User: A lone tryptophan sits at the end of a helix in my target, an anti-sigma factor antagonist from Roseburia. I have a nanobody design directed at that surface.

Target sequence: MEAAYRKEADCMIVPMPREVDHHVAGNMSREIDLLAESWHVHRIVFDFAGTDFMDSSGIGILIGRKKTMDMHAGKVTAVNLGERVYKIFEKSGLFQIISLEEEEK

Starting nanobody: EVQLVESGGGLVQPGGSLRLSCAASGFTISGDTHSWVRQAPGKGLEWIGRIETSGDTYYNPSLKSLVTISRDNSKNTLYLQMNSLRAEDTATYYCARLVYYYLPGYVEVEVYWGQGTTVTVSS

Computed backbone of the complex, before any changes:
């Protein structure tokens, strides 16, 4: 996987690929879990700036990491949702458990 | 071509020991941090430990007494020594290369995986 994950203090930023599906979901989940444990992060931010599509496998990435972070009193948020991904969040109910965050720069 | 290739998996009896290898090609293994992880069938990922460019090692506290990570730079190879193996150690074991980019105010990392080697602990 060629995605570059970012660490800022205790926050990990996860750049989501153009299509978040079963082809990437397993590897991404492994990578996020490895880095979150290694870095002892308090917050994970999913960055959808480059994302056009997400299926149920992609939703699973988010739900799984939310469950993990909840066990450690951590936080999971999302930024830069395009129109299509926003609709997926609405239809899937993800906004009930993951809040949007304005991109910091 | 840049590759990581794990080997040394197989069938081992409970109580036994096993050394897994992760051979690097296309880059120098001592130039990056590397991690060992495993995934048992139907289970989530479990981090085993890492070795940093300095040679410093860090381990999952629950596995620390059972595992040792080492590196042989002349062979460009990473090793995972496992002792006192149990049935619950049955898993696919992966090595991962962590390439760090240090930038103003933040760090980026890219993760590259081997294909894994399967260890089965069974009598």
């Amino acid at each position: 996987m060629e995605a570059a994950y970012r660490k800022e203090a205790d926050c990990m930023i996860v750049p989501m690929p153009r299509e978040v599906d079963h082809h990437v979901a397993g590897n991404m989940s492994r990578e996020i879990d490895l880095l979150a444990e290694s870095w002892h992060v308090h917050r994970i931010v999913f960055d959808f700036a480059g994302t056009d599509f997400m299926d149920s496998s992609g939703i699973g990435i988010l739900i799984g990491r939310k469950k993990t972070m909840d066990m450690h009193a951590g936080k999971v948020t999302a930024v830069n949702l395009g129109e299509r991904v926003y609709k997926i969040f609405e239809k899937s109910g993800l906004f009930q458990i993951i809040s949007l965050e304005e991109e910091e720069k | 071509e840049v590759q990581l290739v794990e080997s040394g998996g197989g069938l081992v009896q409970p109580g036994g020991s096993l050394r897994l290898s992760c051979a690097a090609s296309g880059f120098t293994i001592s130039g990056d941090t590397h991690s060992w992880v495993r995934q048992a069938p139907g289970k989530g990922l479990e981090w085993i430990g890492r070795i940093e460019t300095s040679g410093d090692t860090y381990y999952n506290p629950s596995l620390k007494s059972l595992v040792t990570i080492s590196r042989d730079n002349s062979k460009n190879t990473l090793y995972l020594q496992m002792n006192s193996l149990r049935a619950e150690d049955t898993a696919t074991y992966y090595c991962a290369r962590l390439v760090y980019y240090y930038l103003p105010g933040y760090v980026e990392v890219e993760v590259y995986w081997g294909q894994g080697t399967t260890v089965t602990v069974s009598s």

How do they meet?

Advisor: All structures and binding effects here are computed predictions, not laboratory measurements. Numbering runs sequentially along each chain, without an antibody scheme. The binder's CDR3 loop pairs backbone to backbone with the target strand at Tyr5 and Lys7, while CDR3 and framework side chains cover the target helix from Arg30 to Trp39. Each round starts from the parent sequence, meaning the best design so far.

User: What does Val109Tyr do? This CDR3 valine pairs with the backbone of target Tyr5 and rests against Leu35 and Trp39.

Advisor: It is expected to hurt badly. The variant has no reliable predicted placement on the target, probably because tyrosine is too large for the space between strand and helix.

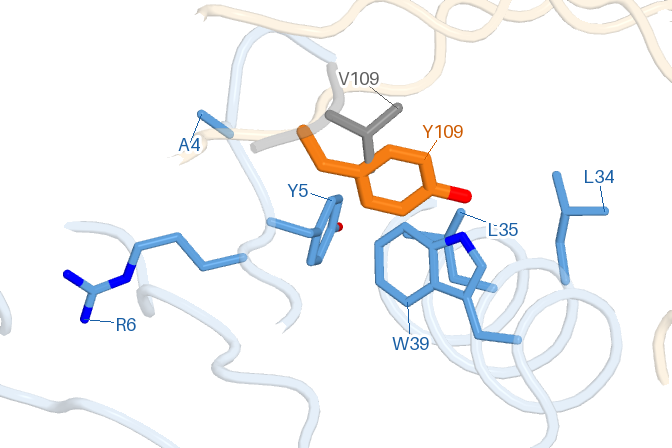
Val109Tyr overlaid on the parent's pose near target Tyr5, Leu35 and Trp39, with the old side chain gray, the new one orange and target residues blue. The close-ups each come from a single predicted structure, whose polar contacts are dashed; a bond that most other predictions lack is treated as absent in the text.

User: And Glu110Arg, where the binder's glutamate lies against target Ala4?

Advisor: That change is expected to help, and it enters the parent sequence. Arginine also touches Ala4, so the contacts don't explain the gain. A positive charge may be a better neighbour for target Glu2.

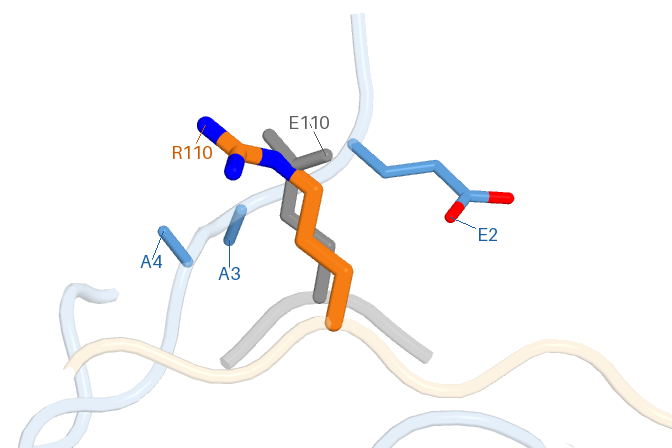
Glu110Arg beside target Glu2, Ala3 and Ala4.

User: Binder Val111 sits against target Glu31 and Leu35. What about Val111Arg?

Advisor: Arginine here is expected to hurt severely, and no dependable complex emerges. A long, charged side chain likely cannot fit where valine meets the helix, even with Glu31 nearby.

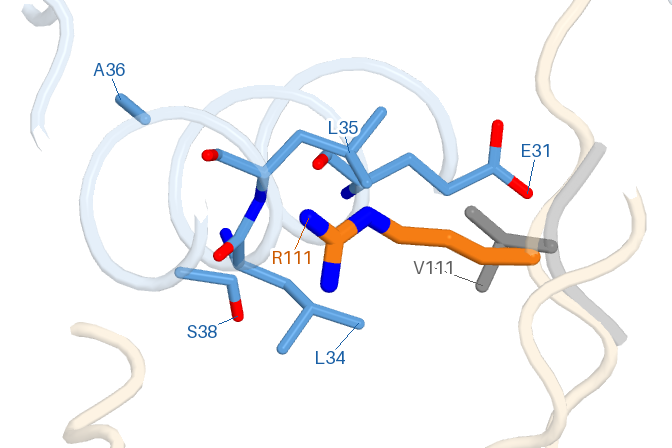
Val111Arg overlaid on the parent's pose, near target Glu31, Leu34 and Leu35.

User: How does Gly105Arg fare? That CDR3 glycine only grazes target Glu8.

Advisor: Predicted binding is essentially unchanged, so glycine stays. Arginine makes equally faint contact with Glu8, suggesting that this position lies at the fringe of the interface.

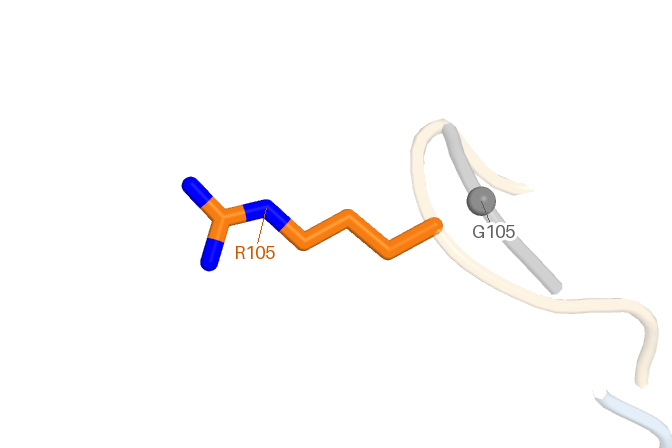
Gly105Arg, with no target residue close enough to draw.

User: What of Tyr58Asp in CDR2 with Tyr102Lys in CDR3? Neither tyrosine touches the target consistently.

Advisor: Together they are expected to help, and both are carried forward. Neither new residue holds a steady contact, but binder Trp47 now meets target Leu34, and binder Val107 leans on target Lys7. The effect may be indirect, and neither change can be credited alone.

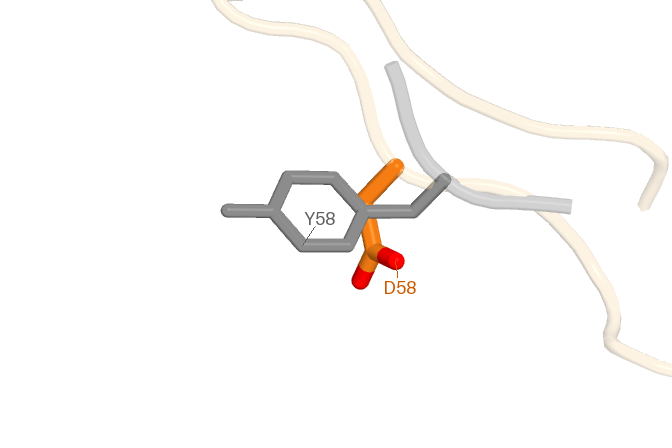
Tyr58Asp, with no target residue near enough to show.

User: Binder Val109 now pairs with target Tyr5 and touches Trp39. What happens with Val109Ile?

Advisor: It is expected to hurt. Isoleucine keeps those contacts, but binder Val107 stops packing against target Lys7. Taken with the tyrosine result, this suggests little room for anything larger than valine.

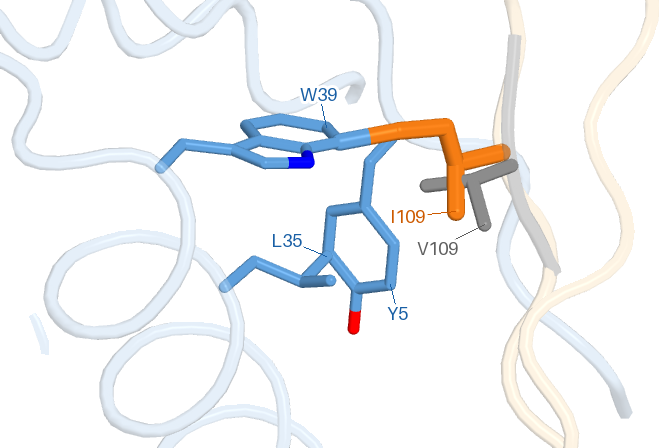
Val109Ile among target Tyr5, Leu35 and Trp39.

User: And Val107Glu with Arg110Phe? The valine lies against target Lys7 and bonds to its backbone, while the arginine touches target Ala4.

Advisor: This pair is expected to hurt. Binder Glu107 keeps the backbone bond but loses the packing, and Phe110 spreads across target Glu2, Ala3 and Ala4. The shift toward negative charge may outweigh that wider contact, though the round cannot separate the changes.

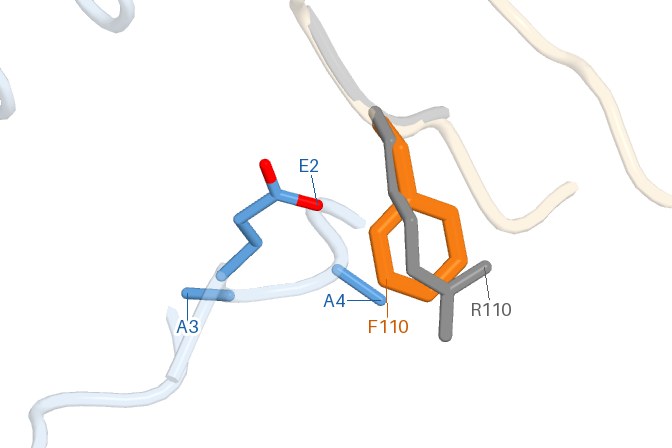
Arg110Phe alongside target Glu2, Ala3 and Ala4.

User: In CDR3, Tyr100 rests on target Trp39 and hydrogen-bonds to it. What does Tyr100Trp do?

Advisor: The swap is expected to hurt greatly. The new ring still touches Trp39, without the hydrogen bond. Binder Trp47 and Asn60 also lose their bonds to target Glu37, and binder Val107 loses its packing against target Lys7. The bulkier ring may shift the whole binder.

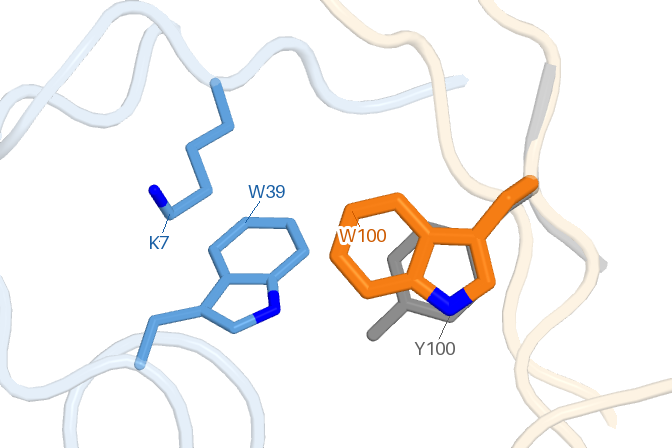
Tyr100Trp with target Lys7 and Trp39.

User: What about Val111Thr, at the binder valine that meets target Glu31 and Leu35?

Advisor: Threonine is expected to hurt. It still touches Leu35 and forms a hydrogen bond to Glu31, but binder Trp113 loses its own bond to that glutamate, and binder Trp47 leaves target Leu34. As the arginine result also suggests, this spot seems to prefer a compact, nonpolar side chain.

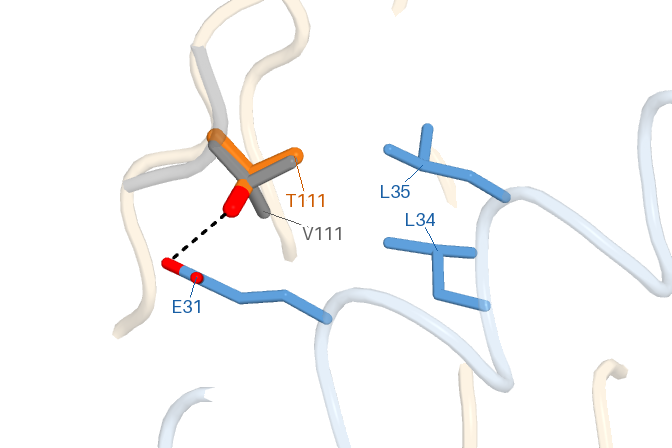
Val111Thr against target Glu31, Leu34 and Leu35.

User: Glu52 in CDR2 has no lasting contact with the target. How does Glu52Asp come out?

Advisor: Shortening it is expected to hurt. Aspartate makes no lasting contact either, and although binder Val107 loses its packing against target Lys7, the contacts offer no clear cause.

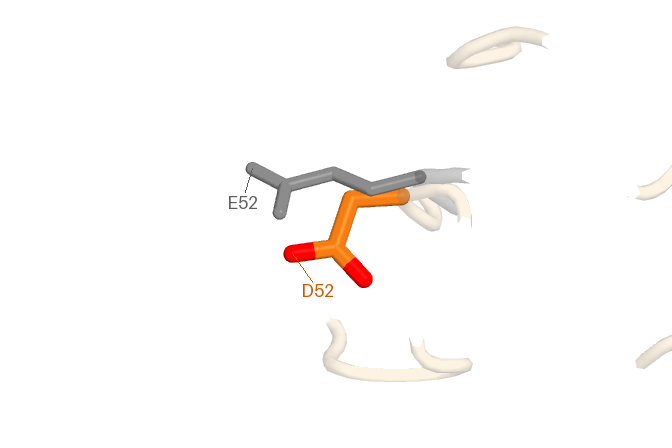
Glu52Asp, with no target residue within drawing range.

User: And Ala96Leu, at the base of CDR3, where alanine just brushes target Leu34?

Advisor: It is expected to hurt a great deal. Leucine reaches Leu34, and binder Val111 gains contact with target Tyr5. However, binder Trp113 comes off Leu34, binder Leu45 comes off target Asp33, and binder Trp47 loses its backbone bond to target Glu37. The added bulk probably wedges the framework away from the helix.

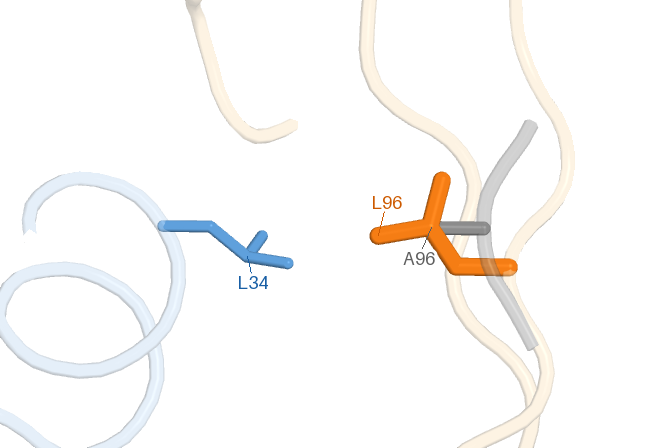
Ala96Leu next to target Leu34.

User: Suppose Tyr100Trp comes with Arg110Gln. In the parent sequence, those residues contact target Trp39 and Ala4, respectively.

Advisor: The combination is expected to hurt badly. Binder Trp100 touches Trp39 without a hydrogen bond, and Gln110 touches target Met1 and Ala4. Binder Glu108 gains target Arg6, while binder Leu45 and Tyr112 lose target Asp33 and Glu2, respectively. Tyr100Trp alone carries a large predicted penalty, so glutamine's share is unclear.

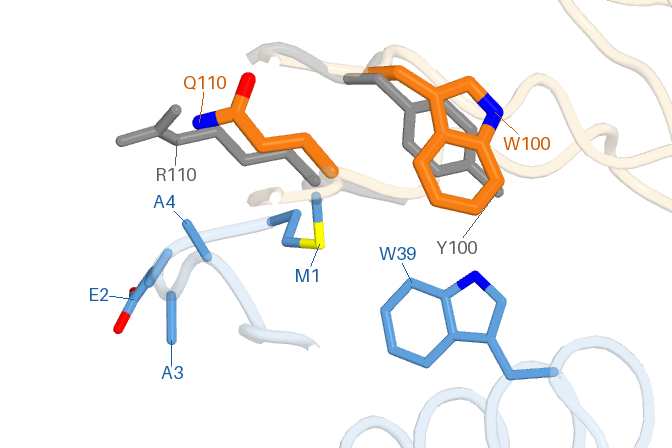
Arg110Gln and Tyr100Trp, with target Met1, Ala4 and Trp39.

User: What about Tyr100Ser with Tyr112Phe? The first tyrosine bonds to target Trp39, and the second lies against target Glu2.

Advisor: The expected effect is about neutral, and the parent sequence stays. Binder Phe112 keeps the Glu2 contact, Ser100 has no stable partner, and packing against target Asp33 and Lys7 is lost. The bond to Trp39 thus seems dispensable here: either a small residue is tolerated or Phe112 compensates.

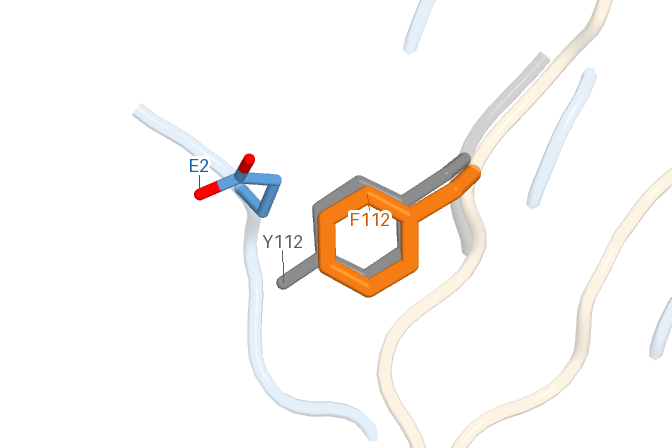
Tyr112Phe beside target Glu2.

User: And Tyr100Glu with Val107Glu, replacing the binder's partners for target Trp39 and Lys7?

Advisor: These changes are expected to hurt. Binder Glu107 keeps both its backbone bond and its packing with Lys7, but Glu100 makes no steady contact, and binder Trp47 and Asn60 lose their bonds to target Glu37. Extra negative charge may suit this acidic surface poorly, though neither change is isolated.

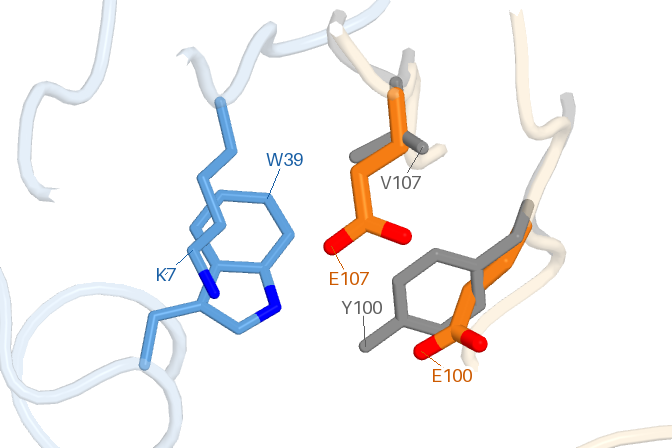
Val107Glu and Tyr100Glu near target Lys7 and Trp39.

User: How does Tyr100Phe fare alone, given the tyrosine's packing and hydrogen bond with target Trp39?

Advisor: Removing the hydroxyl is expected to hurt. Phenylalanine stays against Trp39 without the bond, and binder Val107 no longer packs against target Lys7. Considering the serine and tryptophan variants too, a ring here may be worthwhile only when it also makes the hydrogen bond.

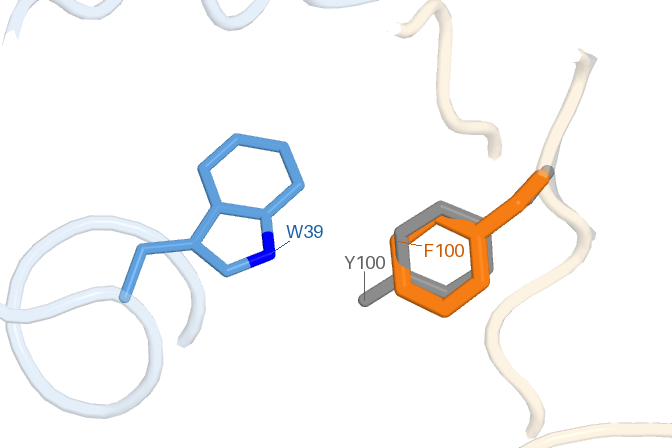
Tyr100Phe beside target Trp39.

User: Arg50 in CDR2 hydrogen-bonds to the backbone of target Ser38. What does Arg50Pro do?

Advisor: Proline is expected to hurt. It has no consistent target contact, and binder Trp47 loses its packing against target Leu34 and Ser38 and its backbone bond to Glu37, although binder Arg110 gains target Glu2. Proline cannot donate arginine's hydrogen bond and may also distort the strand carrying Trp47.

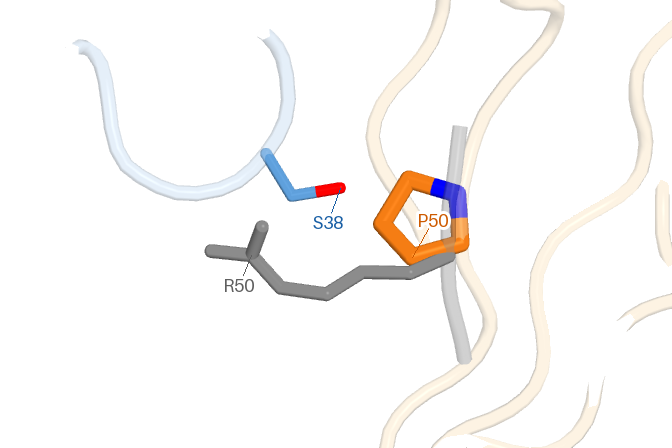
Arg50Pro near target Ser38.

User: What about Asp58Tyr with Arg110Glu? The aspartate has no steady contact, and the arginine touches target Ala4.

Advisor: Restoring these starting residues is expected to hurt sharply. Binder Tyr58 has no steady partner, Glu110 still touches Ala4, and Glu108 gains target Arg6. Binder Trp47 and Asn60 lose their bonds to target Glu37, and Trp47 leaves target Ser38. This fits a preference for positive charge at binder position 110, though position 58 may contribute.

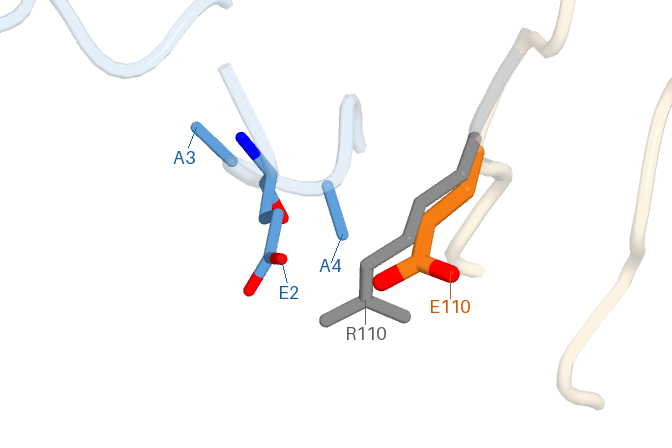
Arg110Glu with target Glu2, Ala3 and Ala4.

User: And Ser35Asn in CDR1, where serine only skims target Leu34?

Advisor: Asparagine is expected to help, and it joins the parent sequence. It settles against Leu34 and hydrogen-bonds to target Ser38. Binder Trp47 gives up Leu34, and both it and binder Asn60 lose their bonds to target Glu37. The slightly longer polar side chain apparently reaches the helix well enough to outweigh those losses.

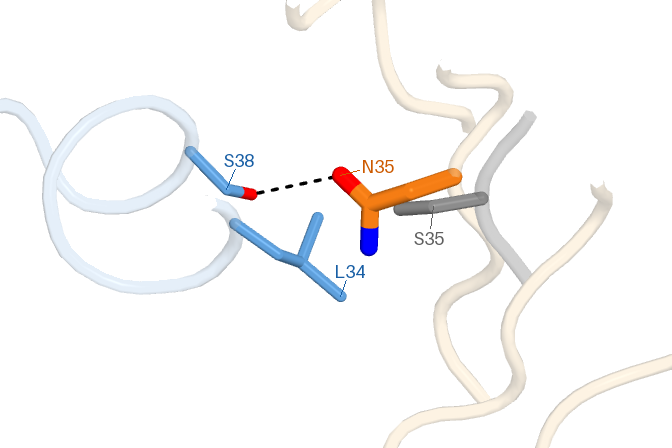
Ser35Asn with target Leu34 and Ser38.

User: Which design is best overall?

Advisor: The one carrying Ser35Asn, Tyr58Asp, Tyr102Lys and Glu110Arg. It is predicted to bind far better than the start, with a confidently modelled interface in which binder Asp58 now hydrogen-bonds to target His40.

Final nanobody: EVQLVESGGGLVQPGGSLRLSCAASGFTISGDTHNWVRQAPGKGLEWIGRIETSGDTDYNPSLKSLVTISRDNSKNTLYLQMNSLRAEDTATYYCARLVYYKLPGYVEVRVYWGQGTTVTVSS

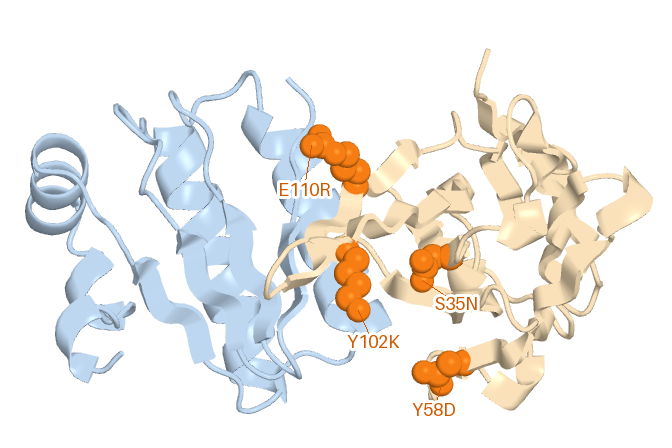
The whole final complex, with the target pale blue, the binder pale orange and side chains that differ from the start as orange spheres.

User: So what does this target want from a binder?

Advisor: The predictions favor a CDR3 whose backbone pairs with target Lys7 and Tyr5 through binder positions 107 and 109, with compact valines at 109 and 111 facing the helix. Binder Leu45, Trp47 and Trp113 cover that helix, and a small Ala96 appears to leave them room. They also favor binder Asn35 and Arg50 bonding to target Ser38, arginine at binder position 110, and tyrosine over the other rings tried at 100, beside target Trp39. Binder Asp58 and Lys102 are supported as a pair.

The predictions disfavor extra bulk at binder positions 96 and 109, polar or charged residues at 111, tryptophan or phenylalanine at 100, proline at 50, aspartate at 52 and, more tentatively, added negative charge in CDR3.